# Substitutions in a minibinder against an SCP domain-containing protein

A histidine on one of the target's helices meets the tail of a 65-residue minibinder, whose last strand runs alongside a target strand. The target is an SCP domain-containing protein from Heteroscleromorpha sponges. All structures and binding effects described here are computed, not measured.

Target: MGCCCCKGSNGPDEFSKDLLAAHNRYRRKHGSPPLKWSAEAAAKAQEWADHLASTGSLQHGNHDGMGQNLAYYSGGTLTASYTAEMWYNEIKDYSFDRPGFSSSTGHFTQLLWASSKEAGFGYTVRGQTTYVVANYLPAGNVQGRFEQNVKPAV

Starting binder: QAPPPDVLITLDRDGTLFVVARREGDEYRPVLVYENPDADEVQRRLDRIVERLKRAGLRVAILEN

Structure prediction before any mutation:
Amino acid sequence: MGCCCCKGSNGPDEFSKDLLAAHNRYRRKHGSPPLKWSAEAAAKAQEWADHLASTGSLQHGNHDGMGQNLAYYSGGTLTASYTAEMWYNEIKDYSFDRPGFSSSTGHFTQLLWASSKEAGFGYTVRGQTTYVVANYLPAGNVQGRFEQNVKPAV
Amino acid sequence: QAPPPDVLITLDRDGTLFVVARREGDEYRPVLVYENPDADEVQRRLDRIVERLKRAGLRVAILEN
């Protein structure tokens, strides 16, 4: 007995729906337009999450010019909202008076990046470790464009 | 809901720098910065640190952009 047309969707799973919603809550708080789902970005993100789980290392990849946020956590399964919270909390280190890239704030700025229009997510849990990959289209964190793409909360 | 990590590591976009921060209450205090233009050497050093922390029973999160 096969499931027919209702399974043909490339729509987000529950984790991805929650992660997209969390992004869009933070983005709304900062005046950034909401992200839309990209099945292509998600497929590449899931392939990369599976690869990271198989190697046990964390490195960027399979983003085809998209922006990418990664999270690794060795204490069990991450929720989508906590993943977004970890990325967003870099706001504590970000200076809106001196906009720019930093390794300590780059996840926050990509999460809010106003010109990024679409996202897709993947995650893999292996043992006690969760790997999360987020891909963004167009890529954020473009040098010289932070002021217009990353604004203070409204 | 996952418990907060004991150690938070941020790795830069080029994979040439990471910062290790230890949890203190609700904040993470940097305790180590490592930088090397050879991204493979950075990854090897990071893997060793993470393995050591996990063997010590610490929960580790790594964020990379």

Each round makes substitutions in the incumbent, the best binder so far, and is judged against it.

Round 1. Binder Asp12 grazes target Ser103, while Glu64, in the last strand, lies against target Leu58, Gln59, His60 and Leu70. What follows from Asp12 to Ser and Glu64 to Arg? Prediction: affinity increases, and both substitutions enter the incumbent. Ser12 still only grazes Ser103. Arg64 gives up Gln59 but hydrogen-bonds to the target Leu58 backbone. That bond or the removal of negative charge may help, though neither substitution is tested alone.

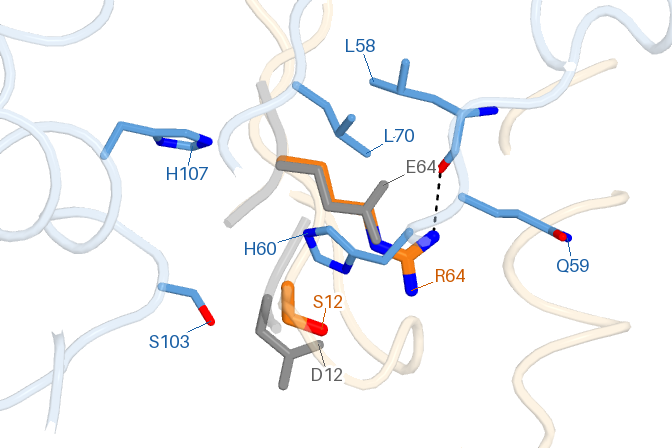
Glu64 to Arg and Asp12 to Ser near target Leu58, His60, Leu70 and Ser103, with old side chains gray, new ones orange and target residues blue. Each close-up shows one of several predicted models, with close polar atoms joined by dashes; the discussion ignores those that don't recur across predictions.

Round 2. Binder Pro4 brushes target Tyr73 and Tyr82, Leu11 brushes target Leu58, and the helix residue Lys54 hydrogen-bonds to target Tyr72. How do Pro4 to Ala, Leu11 to Tyr and Lys54 to Arg fare? Prediction: the set is expected to give a weaker binder. Ala4 and Tyr11 scarcely reach the target. Arg54 stays against target Ser74 but loses the Tyr72 bond, a plausible cost.

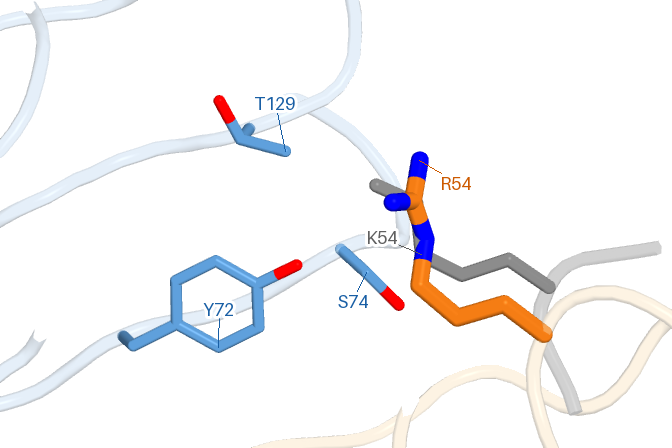
Lys54 to Arg beside target Tyr72, Ser74 and Thr129.

Round 3. Binder Tyr28, in a strand, just reaches target Tyr82, and binder Leu58, in a loop, just reaches target Ser74. What do Tyr28 to Phe and Leu58 to Lys do? Prediction: the pair is predicted to be beneficial and is carried forward. Phe28 has no lasting target contact and Lys58 remains marginal, so the contacts do not explain the gain.

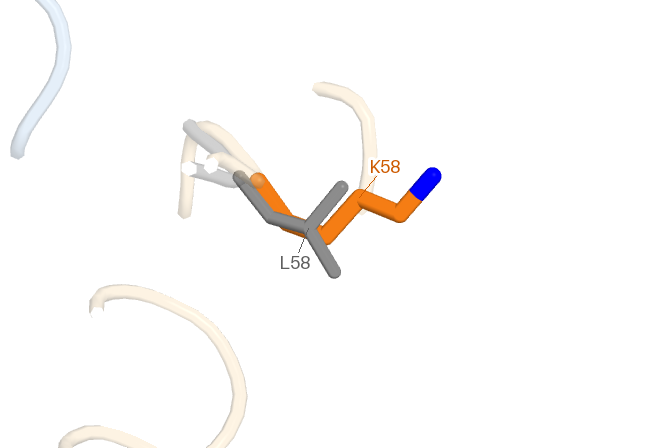
Binder Leu58 to Lys, with no target residue near enough to draw.

Round 4. Binder Pro5 rests on target Tyr73 and Tyr82, and Val60 pairs its backbone with target Ser74. The terminal Asn65 hydrogen-bonds to target His60, Gln68, Asn69, Gly106, His107 and Asn141. What about Pro5 to Val, Val60 to Met and Asn65 to Tyr? Prediction: affinity decreases sharply. Val5 and Met60 keep the same partners, but Tyr65 retains only a backbone bond to His60 and contact with Gly106. An aromatic ring probably cannot replace a small amide that both donates and accepts hydrogen bonds. The binder's Ala2 and Pro3 also leave Tyr73.

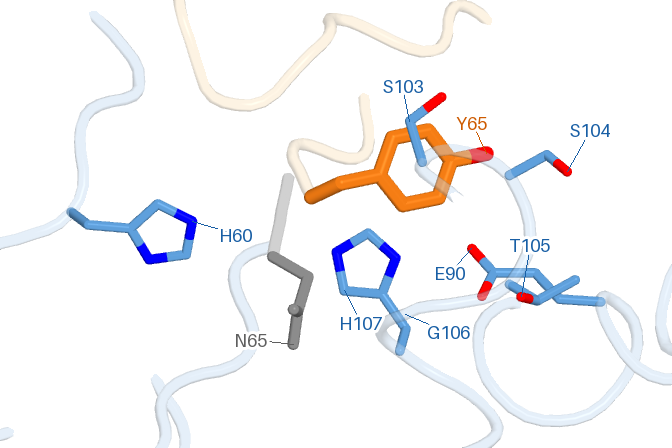
Asn65 to Tyr near target His60, Gly106 and His107.

Round 5. Binder Phe28 and Gln43 have no lasting target contact, while Ile62, in the last strand, sits against target Leu58 and Tyr72. What comes of Phe28 to Arg, Gln43 to Arg and Ile62 to Val? Prediction: a much weaker binder is expected. The arginines only skim the target, and Val62 keeps the same partners. Being a carbon shorter, valine may fill this hydrophobic spot less well, but the contacts leave the cause open.

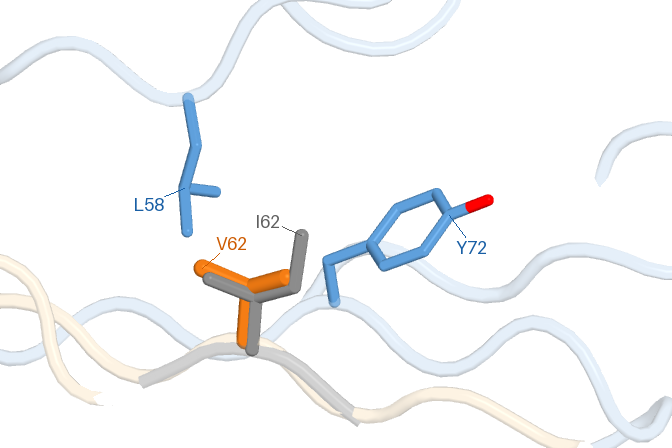
Ile62 to Val beside target Leu58 and Tyr72.

Round 6. Binder Pro4 lightly touches target Tyr73 and Tyr82, and the loop residue Arg13 lies on target Phe101. How do Pro4 to Leu and Arg13 to Met compare? Prediction: they are predicted to be very harmful. Leu4 settles on Tyr82 and Met13 on target His60 and Phe101, but binder Ala2 leaves Tyr73 and Asn65 loses its bond to target Gln68. Proline's rigidity, or arginine's positive charge beside an aromatic ring, may matter more than added hydrophobic contact.

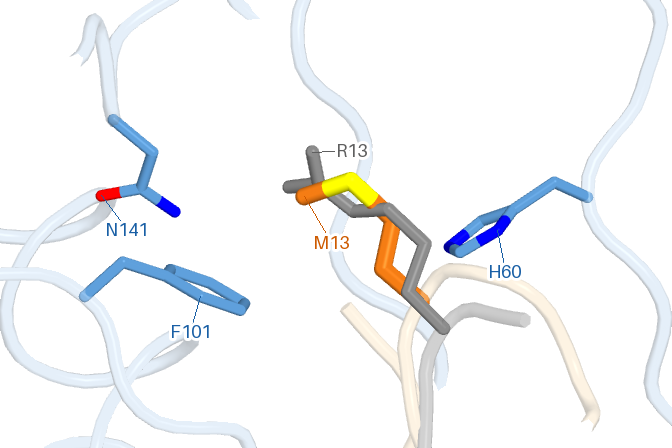
Arg13 to Met near target His60, Phe101 and Asn141.

Round 7. Binder Pro4 is at the interface's edge, Gln43 is clear of it, and Arg64 touches target Leu58, His60 and Leu70. What is the effect of Pro4 to Glu, Gln43 to Glu and Arg64 to Ala? Prediction: affinity decreases. Glu4 meets target Tyr82 and Glu43 hydrogen-bonds to target Ser57. Ala64, however, loses His60 and the bond to Leu58, suggesting that this position needs reach.

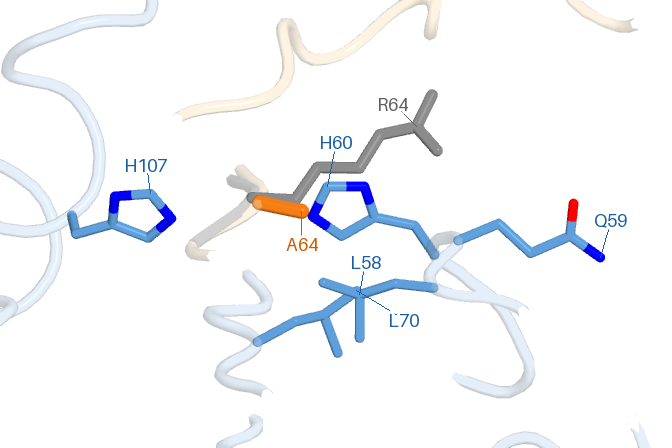
Arg64 to Ala near target Leu58, His60 and Leu70.

Round 8. Binder Ala2 rests on target Tyr73, the helix residue Arg48 is clear of the target, and Arg64 bonds to the target Leu58 backbone. What follows from Ala2 to Ser, Arg48 to Glu and Arg64 to Met? Prediction: the set is predicted to be helpful and makes the new incumbent. Ser2 hydrogen-bonds to target Thr77 and Thr79 and nestles against Leu78 and Tyr82, while Glu48 touches nothing. Met64 gives up the Leu58 bond but spans target Leu58, Gln59, His60 and Leu70. A hydroxyl near the threonines and a nonpolar chain across the leucines could both contribute.

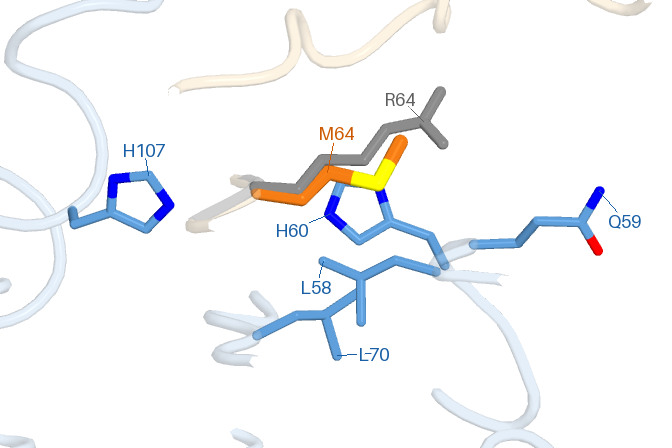
Arg64 to Met near target Leu58, Gln59, His60 and Leu70.

Round 9. Binder Pro3 bonds through its backbone to target Tyr73, Arg45 has no lasting target contact, and Met64 covers the patch around target Leu58. What do Pro3 to Lys, Arg45 to Lys and Met64 to Arg do? Prediction: this is expected to be a weaker binder. Lys3 keeps the backbone bond and Lys45 stays clear. Arg64 regains its Leu58 bond but leaves target Gln59, so that bond may not make up for methionine's fit.

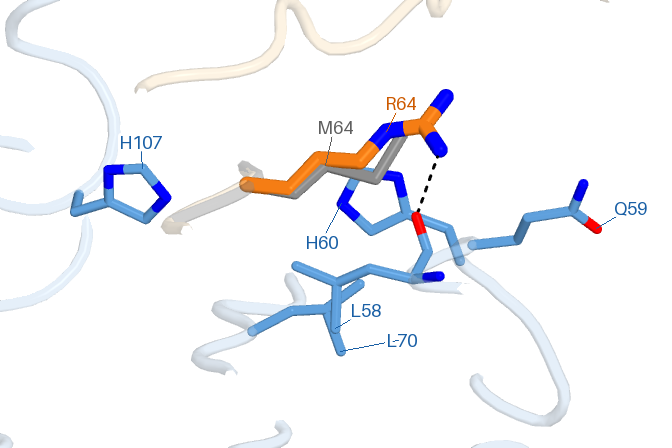
Met64 to Arg near target Leu58, Gln59, His60 and Leu70.

Round 10. With the same starting contacts, what do Pro3 to Lys and Met64 to Arg do by themselves? Prediction: affinity again decreases. Both new residues sit as in the previous round, and binder Ser2 slips off target Leu78. The loss therefore does not require the substitution at position 45.

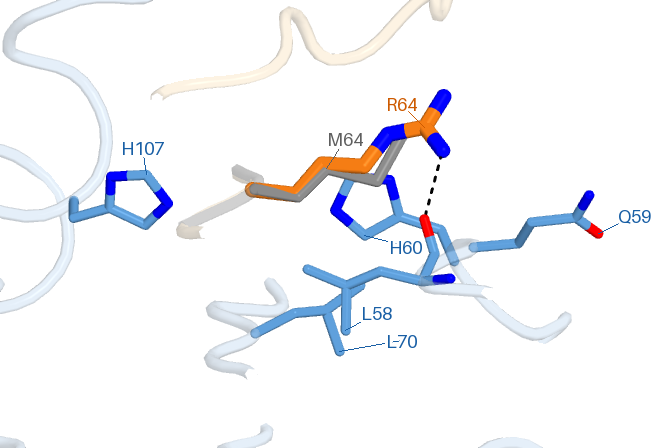
Met64 to Arg beside target Leu58, His60 and Leu70.

Round 11. Binder Pro3 holds target Tyr73 through its backbone, and the strand residue Glu35 is away from the interface. How do Pro3 to Lys and Glu35 to Arg fare? Prediction: the pair is predicted to be roughly neutral, and the incumbent stays. Lys3 preserves the bond, which needs no particular side chain, and Arg35 stays clear. Unless these substitutions offset each other, Met64 to Arg is the likely cost in the previous two rounds.

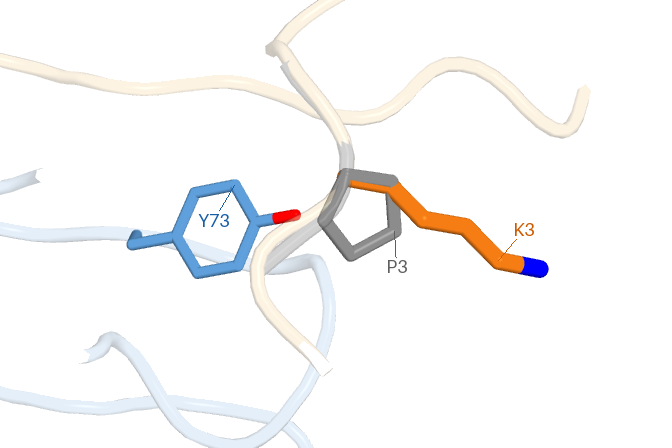
Pro3 to Lys beside target Tyr73.

Round 12. Binder Pro4 brushes target Tyr82, Ala61 touches target Met86, and Ile62 lies against target Leu58 and Tyr72. What comes of Pro4 to Tyr, Ala61 to Met and Ile62 to Gly? Prediction: they are predicted to be strongly deleterious. Tyr4 has no lasting contact, while Met61 extends to target Tyr73 and Leu78. Gly62 keeps only its backbone pairing with Tyr72. Glycine probably leaves a hydrophobic gap and loosens the strand, and methionine may crowd its neighbours.

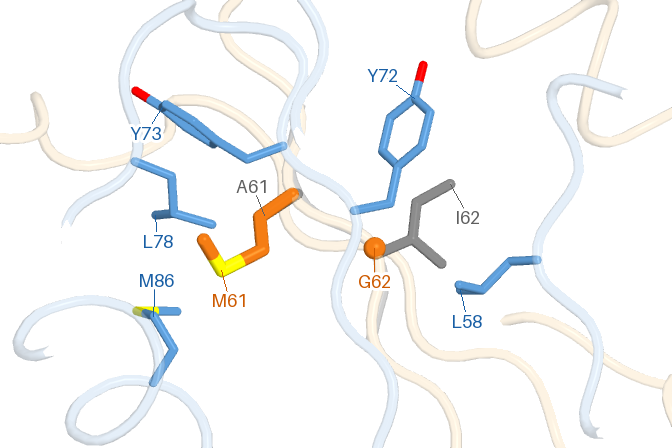
Ala61 to Met and Ile62 to Gly near target Leu58, Tyr72, Tyr73, Leu78 and Met86.

Round 13. Binder Glu27 grazes target Lys92, and Met64 spans target Leu58, Gln59, His60 and Leu70. What about Glu27 to Asn and Met64 to Ala? Prediction: the pair is predicted to be harmful. Asn27 gains a hydrogen bond to Lys92, but Ala64 cannot reach Gln59 or His60. As in round 7, shortening position 64 is the likely cost.

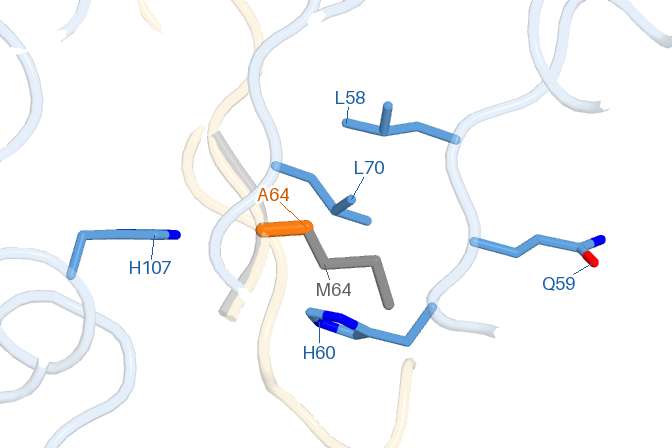
Met64 to Ala near target Leu58, Gln59, His60 and Leu70.

Round 14. Binder Lys58 skims target Ser74, and Met64 lies across target Leu58 and Leu70. What is the effect of Lys58 to Phe and Met64 to Glu? Prediction: affinity decreases steeply. Phe58 remains marginal. Glu64 keeps methionine's partners and even bonds to the target His60 backbone, but placing a carboxylate against leucines may cost too much in lost hydration. This agrees with round 1, though both rounds also reverse or alter another residue's polarity.

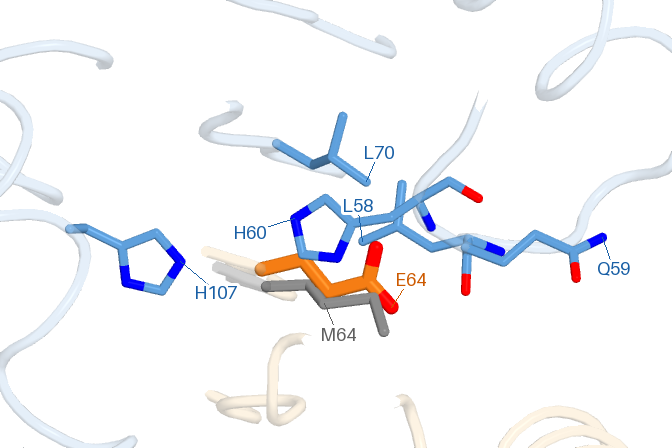
Met64 to Glu near target Leu58, Gln59, His60 and Leu70.

Round 15. Binder Arg13 now lies on target His60 and Phe101, and Ile62 on target Leu58 and Tyr72. How do Arg13 to Lys and Ile62 to Phe compare? Prediction: this is expected to be a far weaker binder. Lys13 leaves Phe101 and hardly reaches His60, perhaps because it lacks arginine's flat guanidinium group. Phe62 keeps the same partners but may be too bulky.

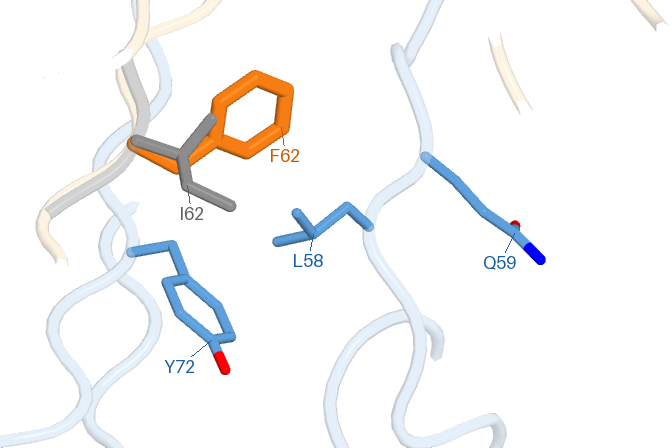
Ile62 to Phe beside target Leu58, Gln59 and Tyr72.

Round 16. Binder Ser2 hydrogen-bonds to target Thr77 and Thr79, and Glu27 grazes target Lys92. What do Ser2 to Leu and Glu27 to Met do? Prediction: they are predicted to be highly deleterious. Leu2 touches target Tyr73, Thr77, Leu78 and Tyr82 but forms none of serine's bonds, suggesting that this loop favors a small polar partner. Met27 still grazes Lys92, without the complementary charge.

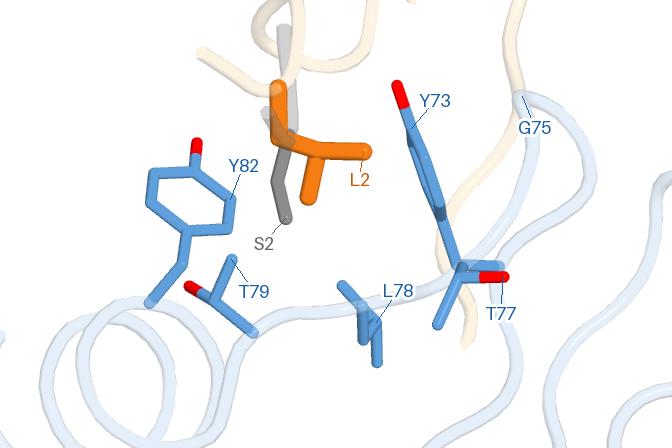
Ser2 to Leu near target Tyr73, Thr77, Leu78, Thr79 and Tyr82.

Round 17. Binder Gln43 now brushes target Ser57 and Leu58, and Leu63 sits among target Ala71, Met86, Trp87 and His107. What follows from Gln43 to Asp and Leu63 to Ile? Prediction: affinity decreases. Asp43 loses touch with the target, and binder Lys54 loses its bond to target Tyr72. Ile63 keeps leucine's partners, but branching closer to the backbone may suit this pocket less well.

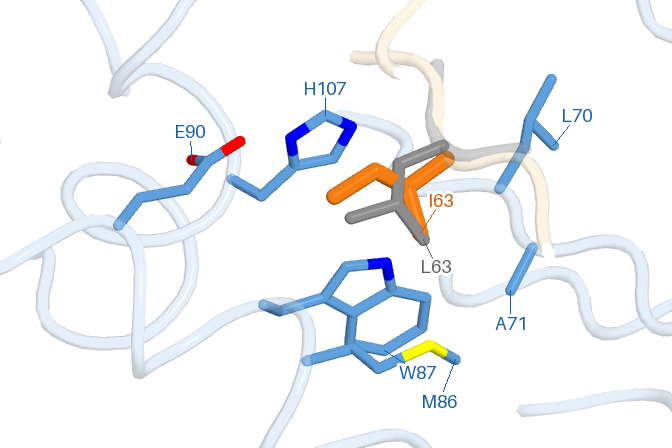
Leu63 to Ile among target Ala71, Met86, Trp87 and His107.

Round 18. Binder Leu8, in the first strand, just reaches target Met86, and Ala61 rests against it. How do Leu8 to Tyr and Ala61 to Val fare? Prediction: a much weaker binder is expected. Tyr8 skims Met86 and target Glu90, and Val61 adds contact with target Tyr73, while binder Ser2 loses a bond to target Thr79. As in round 12, extra bulk at position 61 may strain the fit, though tyrosine could also disturb the binder's fold.

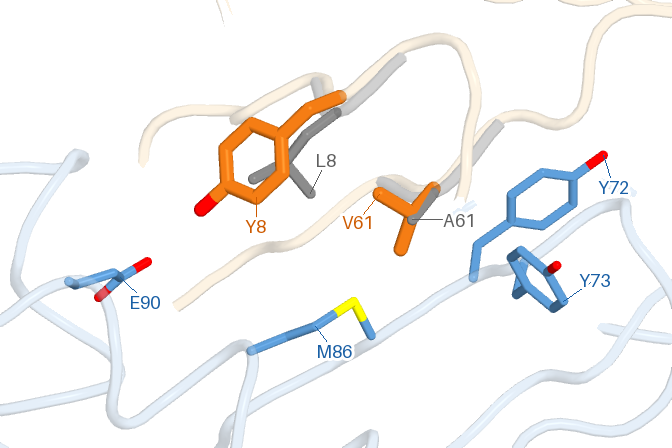
Ala61 to Val and Leu8 to Tyr near target Tyr73, Met86 and Glu90.

The best design overall comes from round 8, and its predicted affinity is far above that of the start, with a confidently modelled interface. It carries Ala2 to Ser, Asp12 to Ser, Tyr28 to Phe, Arg48 to Glu, Leu58 to Lys and Glu64 to Met.

Final binder: QSPPPDVLITLSRDGTLFVVARREGDEFRPVLVYENPDADEVQRRLDEIVERLKRAGKRVAILMN

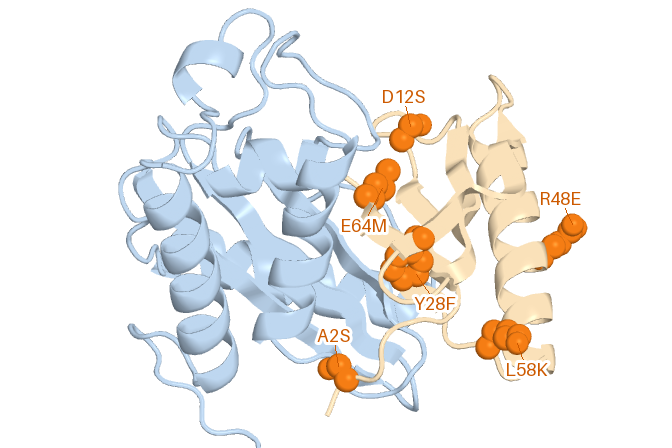
The final complex, with the target pale blue, the binder pale orange and side chains that differ from the start as orange spheres.

Substitutions always come in groups, so preferences at single positions are inferences. The predictions favor a binder strand that pairs with target Leu70, Tyr72 and Ser74. Along it, they favor a small Ala61 against target Met86, Ile62 against Leu58 and Tyr72, and Leu63 in the pocket by Trp87 and His107. Best supported is a long, uncharged Met64 across target Leu58, Gln59, His60 and Leu70, followed by the amide of Asn65 bonding to target Asn69, Gly106 and Asn141. Around the strand, they favor a small hydroxyl at position 2 for target Thr77 and Thr79, Arg13 on Phe101, and Lys54 bonding to Tyr72.

The predictions weigh against bulk at binder positions 2, 61 and 65, resizing Ile62, an acidic or very short residue at 64, and replacing Pro4 or Arg13. Position 3 appears more tolerant. New contacts elsewhere seem not to compensate for a poorer fit along the strand.